# Fitting a helical minibinder to a DUF484 surface

This site on a DUF484 domain-containing protein from Betaproteobacteria mixes aromatic rings, acidic side chains and exposed loop backbone. A helical binder, whose own backbone is largely occupied with internal hydrogen bonds, has to meet all three with its side chains.

Target sequence: MHSEQVLAFLDEHPDFLQQHAARYGLQAAPQNGERVISFVERQMLELKDQNRQLEAQLQQLIDRGQDNDRLLARLHRLTLALLAARGPGKLIAELQGGLSREFQLDRSALKLWHPAAEKDAEHYNARSEVQGLARNLVAPYCGPYVNDEVLSWFPATPVLQSFAQVALKDAAGQPFGILVLASDDPQRFTFDMHTQYLAQIGELVSAALLSALEAA

Starting minibinder, 93 residues: LSIREQHEAVRDQTLGKLDVIDAEASRGLAEAPPDKVEKWENLKQVIQNFRNMVEDLVFQNKDETDPAAVERIKARYFEFLDVMKELIERARQ

The two are predicted to dock like this:
Amino acid sequence: MHSEQVLAFLDEHPDFLQQHAARYGLQAAPQNGERVISFVERQMLELKDQNRQLEAQLQQLIDRGQDNDRLLARLHRLTLALLAARGPGKLIAELQGGLSREFQLDRSALKLWHPAAEKDAEHYNARSEVQGLARNLVAPYCGPYVNDEVLSWFPATPVLQSFAQVALKDAAGQPFGILVLASDDPQRFTFDMHTQYLAQIGELVSAALLSALEAA
Amino acid sequence: LSIREQHEAVRDQTLGKLDVIDAEASRGLAEAPPDKVEKWENLKQVIQNFRNMVEDLVFQNKDETDPAAVERIKARYFEFLDVMKELIERARQ
């Protein structure tokens, strides 16, 4: 093969050397000064872009892991506070303080229909409509609306715009209460919110309350 | 219509609209890429929670005597349906 034939082929295929530059270790020469990228430099830029994309994905995974660790630490501190509480009245007060302190959940309502809570006029509510709220939940509810009964459990001001409803269940899965969280921020409890931590709070609160109510 | 019949009408109308929304969510779940399956499953849970509430509407309001209360419930339920339609649209994007 004569060198002139090789040069003619390269002239007819201007991208050939760029397509194979890694094989030959080629670097770009400037063309027009506006769009000069050697084949090797183009491949290096593509790898650098892929590396940036992988680093961004890794950072997202790291951030999710750190957020999960913080959530677990908050749940742990809430658990310790509830375990230290003595009696149902102090347990309920510590729950409300712990929700505010650890989760910035400053507005909550707790209603119970367990027989041992009957003398707690603030929290006892055995009306069938109230029990139905917990019975109707397959998972924690997050969203902008609650019925008028639930709204009546909160002060009229500020105007509340999002809510979480969490059923409190015994070991047999039978609801004995409901915890409602409220916010004046419509983005605090949204339909697409991941509710796994609310379910875990519900399980923790259920176990702690049952232990305290049954010991009383 | 009696107050009870008015509640039954709101329940039935809302369930009819919810059936359409639920079918759309089921289609979205069936077509979902693996990284969006959880989002669609969560939406299905929201729809089921609301269905249970709507199915219990007449019992929950059995002692109600004021027609204006029925209209407030209807308005709230229809706003909820509109939010669910919006969530489906966002989930498809």

All structures and binding outcomes here are computed, and none comes from an experiment.

In the starting model, binder helix 2 runs from target F191 toward S128 and E129, with binder N49, N52 and Q60 hydrogen-bonding to target backbone along the way. Helix 3 lies against target Y141 and F191 and offers arginines to D148 and D192. Each trial modifies the current lead, initially this design.

## Helix 3 and the neighboring edge of helix 2

Trial 1 assesses R72S/E79D, whose predicted binding is weaker than that of the current lead. Binder R72 forms a salt bridge with target D148, while E79 has no consistent partner. The variant cannot be placed reliably on the target. Losing the bridge is a plausible cause, but the two replacements are not separated.

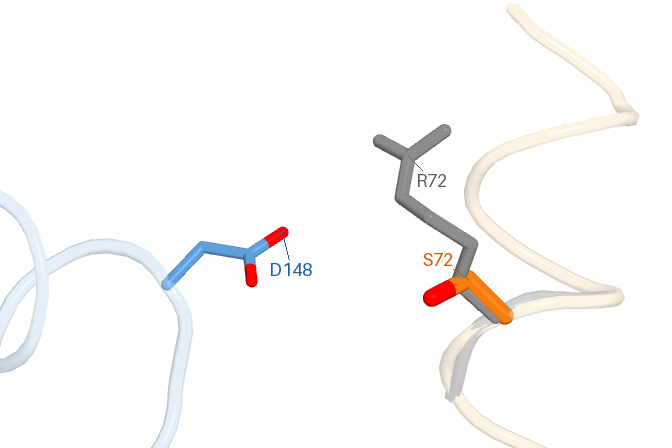
R72S near target D148, overlaid on the earlier pose, with the old side chain gray, the new one orange and the target blue. In every panel, a dashed line is a polar contact in that particular model; the description keeps to bonds found in a majority of the models.

In trial 2, introducing F80V impairs predicted binding. Binder F80 rests against target Y141 and F191, and with valine the model settles on no convincing arrangement. The starting interface may depend on packing that this shorter side chain cannot supply.

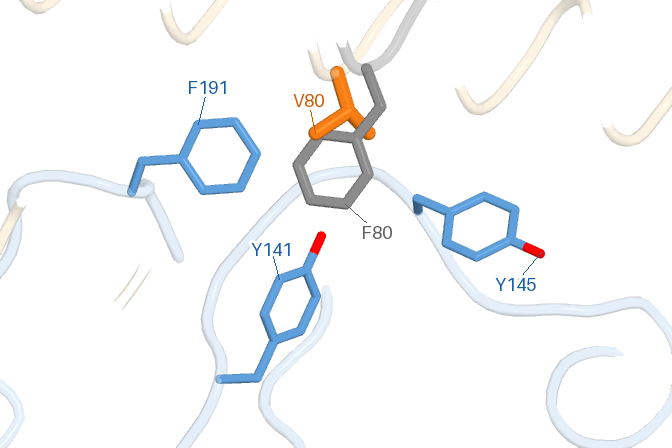
F80V beside target Y141, Y145 and F191.

L87I, in trial 3, seems to leave predicted affinity intact. Either isomer lies against target F191, so the change in branching appears tolerated. The current lead keeps leucine.

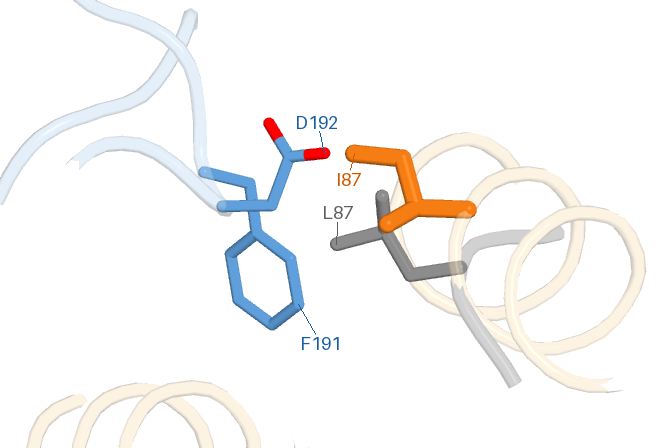
L87I beside target F191 and D192.

Next to the current lead, the Q45L/E79H variant of trial 4 is predicted to bind far better. Binder Q45 only grazes target V138 and A139, whereas leucine settles against A139. Histidine at 79 reaches target Y145, where glutamate had no regular contact. A nonpolar partner for alanine and a ring beside tyrosine both make chemical sense, though neither can take sole credit. The gain comes even as binder V46 and L87 ease away from target F191 and the R72 salt bridge opens. Both replacements are carried forward.

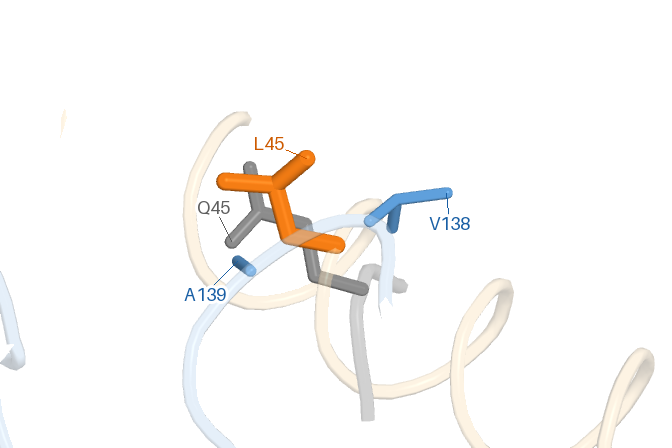
Q45L beside target V138 and A139.

## Around the aromatic patch

Once V46W is made in trial 5, the modelled interaction is severely undermined. Valine merely brushes target F191, while tryptophan spreads across Y141, C142, G143, P144 and F191 and hydrogen-bonds to the C142 backbone. Binder N42 and L43 also reach F191, but F80 and V83 lose it, and L87 leaves target D192. The bulky indole probably makes its contacts at the expense of helix 3.

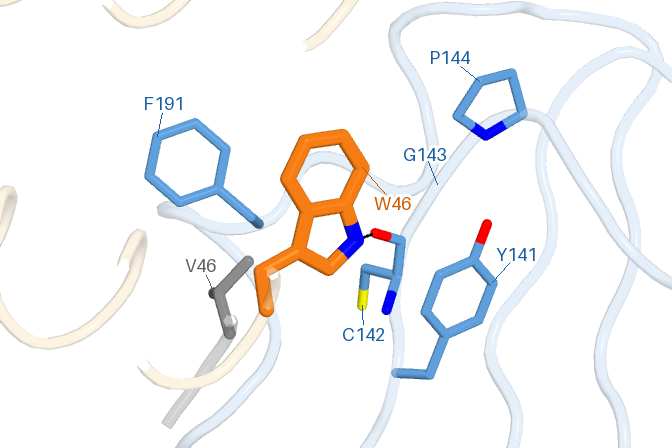
V46W among target Y141, C142, G143, P144 and F191.

In trial 6, the M53H/Q60S variant shows far poorer predicted recognition than the current lead. Binder M53 skims target N136, whereas histidine lies against Y145 and N147 in an altered binding pose. Binder Q60 leans on target E129 and hydrogen-bonds to its backbone, and serine keeps neither contact. Either replacement could be responsible.

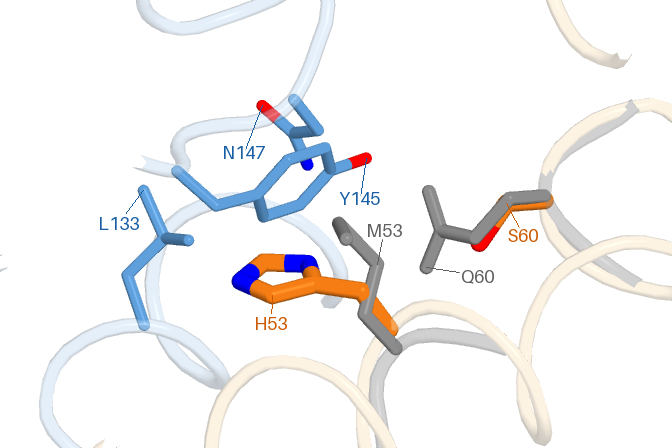
M53H/Q60S with target L133, Y145 and N147, the old binder overlaid on the new pose.

Trial 7 examines R76L, and its computed binding is much weaker. Both side chains pack against target Y145, and binder D56 even gains a salt bridge to target R135, so the contacts do not explain the drop. Arginine's charge may matter near target D148, its partner in the starting model.

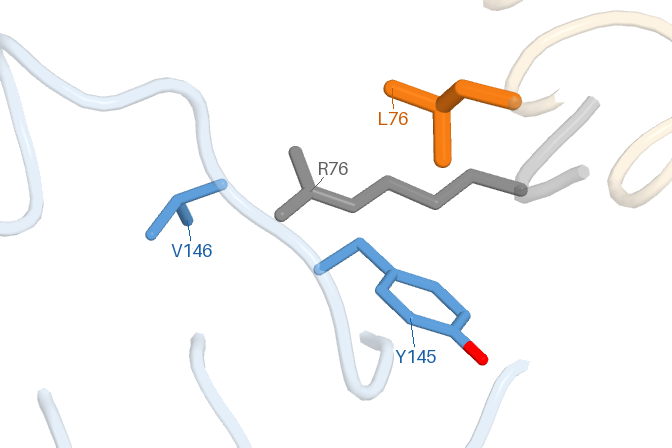
R76L beside target Y145 and V146.

Introduced together in trial 8, L87E/Q93R greatly impairs predicted binding. Binder L87 rests against target D192. Glutamate instead touches F191 and puts its negative charge close to that of D192. Position 93 makes no lasting contact as either residue. Repulsion is the likeliest explanation, apparently outweighing new contacts from binder V46, R76 and F80, although Q93R cannot be excluded.

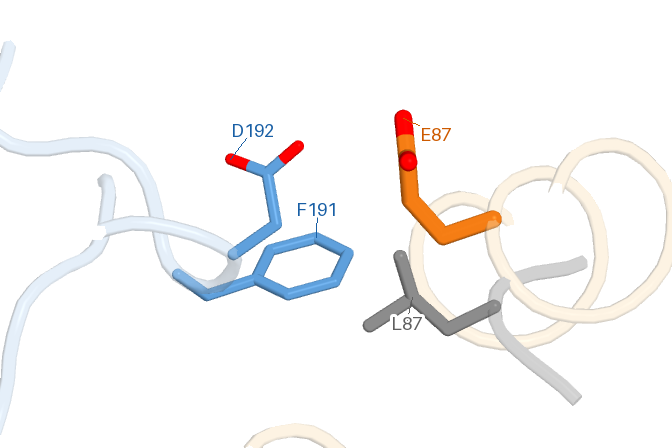
L87E beside target F191 and D192.

## The far end of helix 2

N52Q/F59Y, in trial 9, seems to diminish predicted affinity sharply. Binder N52 sits against target N136 and hydrogen-bonds to its backbone, while F59 covers target S128 and E129. In the variant the pose changes, glutamine finds no steady partner and tyrosine scarcely reaches E129. An added methylene and hydroxyl are small changes, which suggests a close geometric fit at one or both positions.

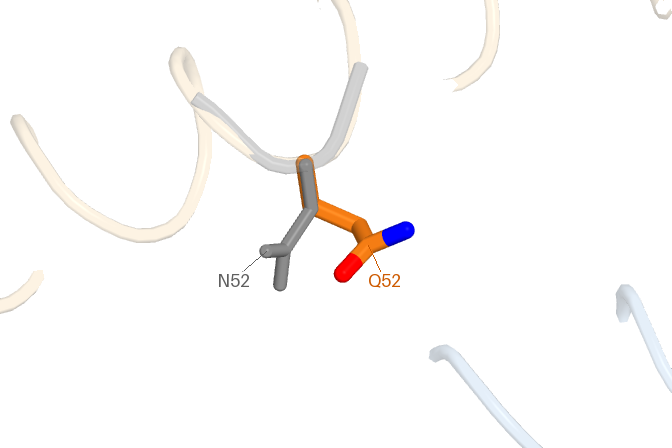
N52Q, with the old binder overlaid on the new pose and no target residue near enough to draw.

Compared with the current lead, the Q60N variant of trial 10 is expected to bind far worse. Glutamine reaches the backbone of target E129, whereas the asparagine variant yields no dependable pose. The amide survives but sits one carbon closer to the helix, so reach probably matters, which also fits the earlier serine.

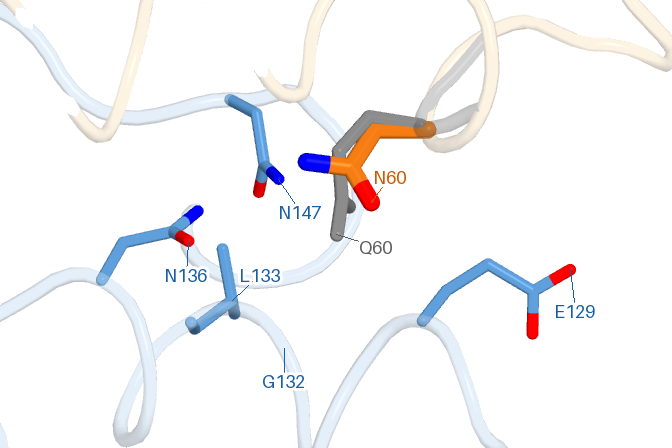
Q60N overlaid on the earlier pose, with target E129, G132, L133, N136 and N147.

With F59A in trial 11, the predicted interaction is badly undermined. Alanine removes the ring that covers target S128 and E129, and the binder's placement becomes uncertain. That ring probably helps seat this end of helix 2, even though its partners are polar.

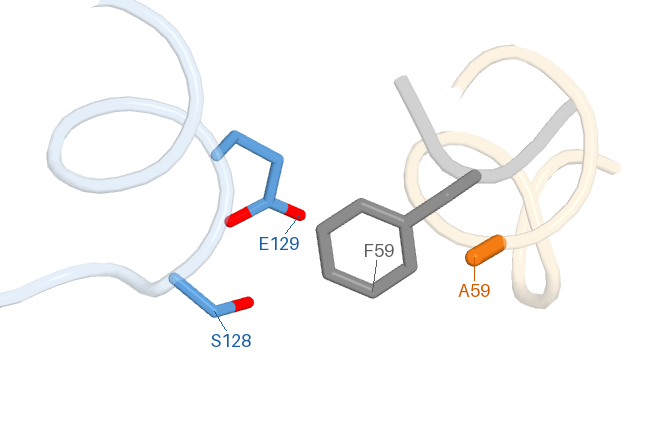
F59A beside target S128 and E129.

## The central contact and its flanks

In trial 12, the V46N variant shows improved predicted recognition. Where valine hardly meets target F191, asparagine packs against Y141 and F191 and hydrogen-bonds to the backbones of C142 and F191. Binder K39 gains a salt bridge to target D192, and L43 reaches F191 as V83 lets go. Set against tryptophan, this suggests a confined space best served by a compact side chain that satisfies backbone polar groups. V46N joins the current lead.

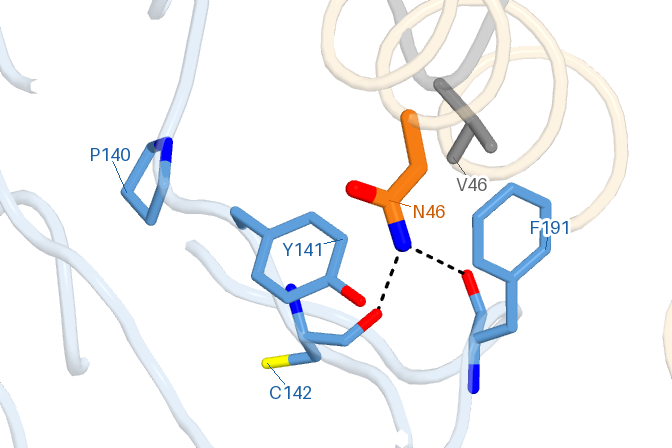
V46N among target P140, Y141, C142 and F191.

Trial 13 turns to R72L, whose predicted binding is on par with the current lead. Neither arginine nor leucine engages the target consistently here, so the original bridge to target D148 appears dispensable in this background. R72 stays.

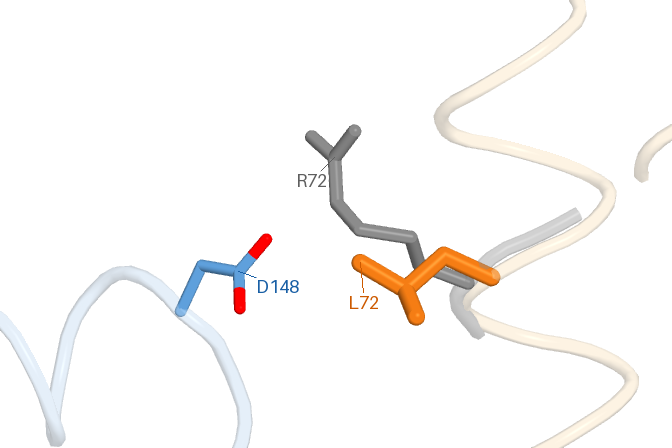
R72L near target D148.

When introduced in trial 14, D56R strongly impairs modelled binding. Binder D56 packs against and hydrogen-bonds to target N136, which arginine only brushes. Binder Q60 also loses its hold on target E129, and N49 its hydrogen bond to the target P140 backbone. A long, positive side chain near target R135 may unsettle this whole stretch.

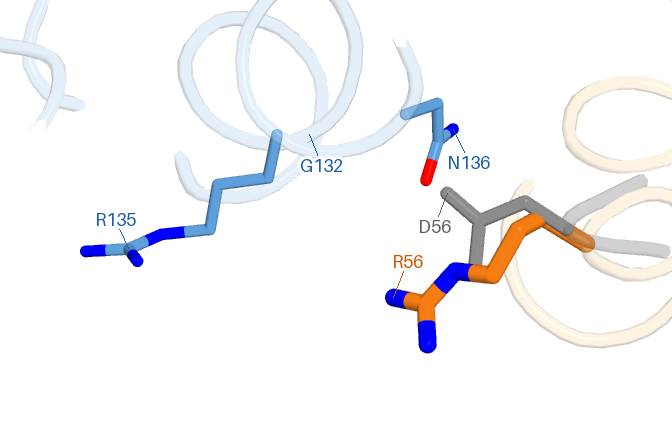
D56R beside target G132, R135 and N136.

F80T, in trial 15, seems to enhance predicted affinity. Phenylalanine contacts target Y141, P144, Y145 and F191, and threonine keeps only Y145 and F191. Elsewhere, binder E38 takes over from N42 in hydrogen-bonding to target H194, and N42 bonds to the D192 backbone, while binder I47 loses target F191 and N49 loses P140. The smaller residue may let the helices settle differently. Similarly sized valine fared worse in trial 2, but before the replacements at 45, 46 and 79, so either the background or the hydroxyl could explain the contrast. F80T is carried forward.

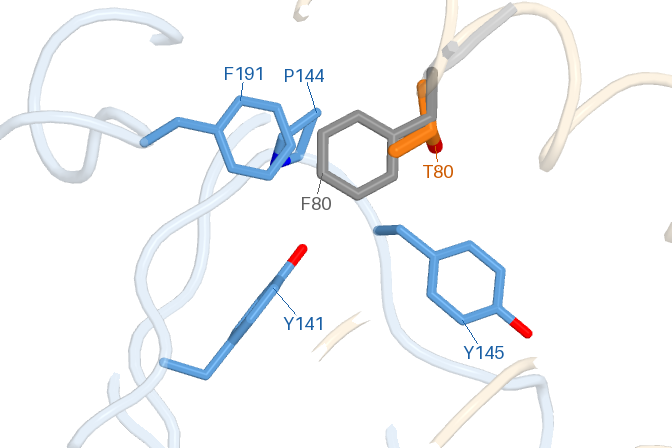
F80T among target Y141, P144, Y145 and F191.

Next to the current lead, the L45E variant of trial 16 is predicted to bind about equally well. Glutamate packs against target A139 as leucine does, presumably through its methylenes, while binder N42 and N49 rearrange their hydrogen bonds. Position 45 thus seems not to require a hydrophobic residue here, which cautions against crediting leucine alone in trial 4. L45 is retained.

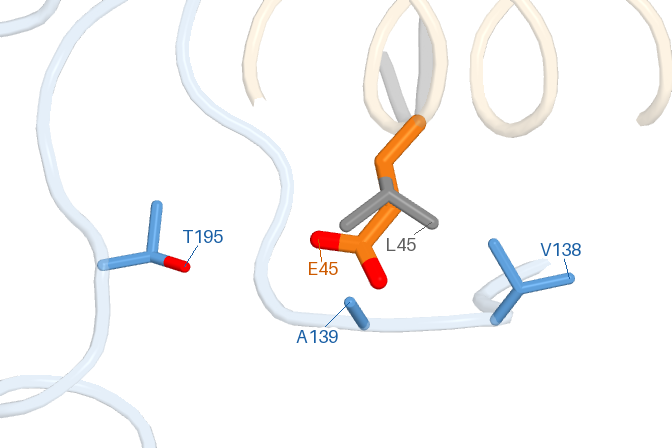
L45E beside target V138, A139 and T195.

## The interface as a whole

The best design of the series is Q45L/V46N/E79H/F80T, with a confidently modelled interface and far better predicted binding than the start.

Final sequence: LSIREQHEAVRDQTLGKLDVIDAEASRGLAEAPPDKVEKWENLKLNIQNFRNMVEDLVFQNKDETDPAAVERIKARYFHTLDVMKELIERARQ

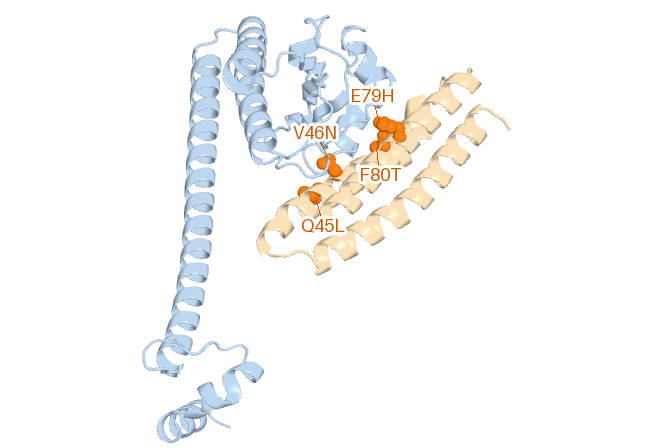
The final complex, with the target pale blue, the binder pale orange and the side chains that differ from the start as orange spheres.

The predictions favor a helix 2 lined with amides that reach target backbone: N46 for C142 and F191, N49 for V138 and A139, N52 for N136, and Q60 for E129. Single replacements support N46 and Q60, whereas N52 changes only in a pair and N49 is never varied. They also favor binder D56 against target N136, and F59 over S128 and E129.

On helix 3, they favor R76 beside target Y145 and D148, leucine or isoleucine at 87 and, in the later background, threonine at 80. Binder positions 45 and 72 look more tolerant, and the role of H79 is unresolved, since it makes no steady contact in the final model. The models argue against great bulk at 46, arginine at 56, shortening 59 or 60, and probably an acidic side chain beside target D192.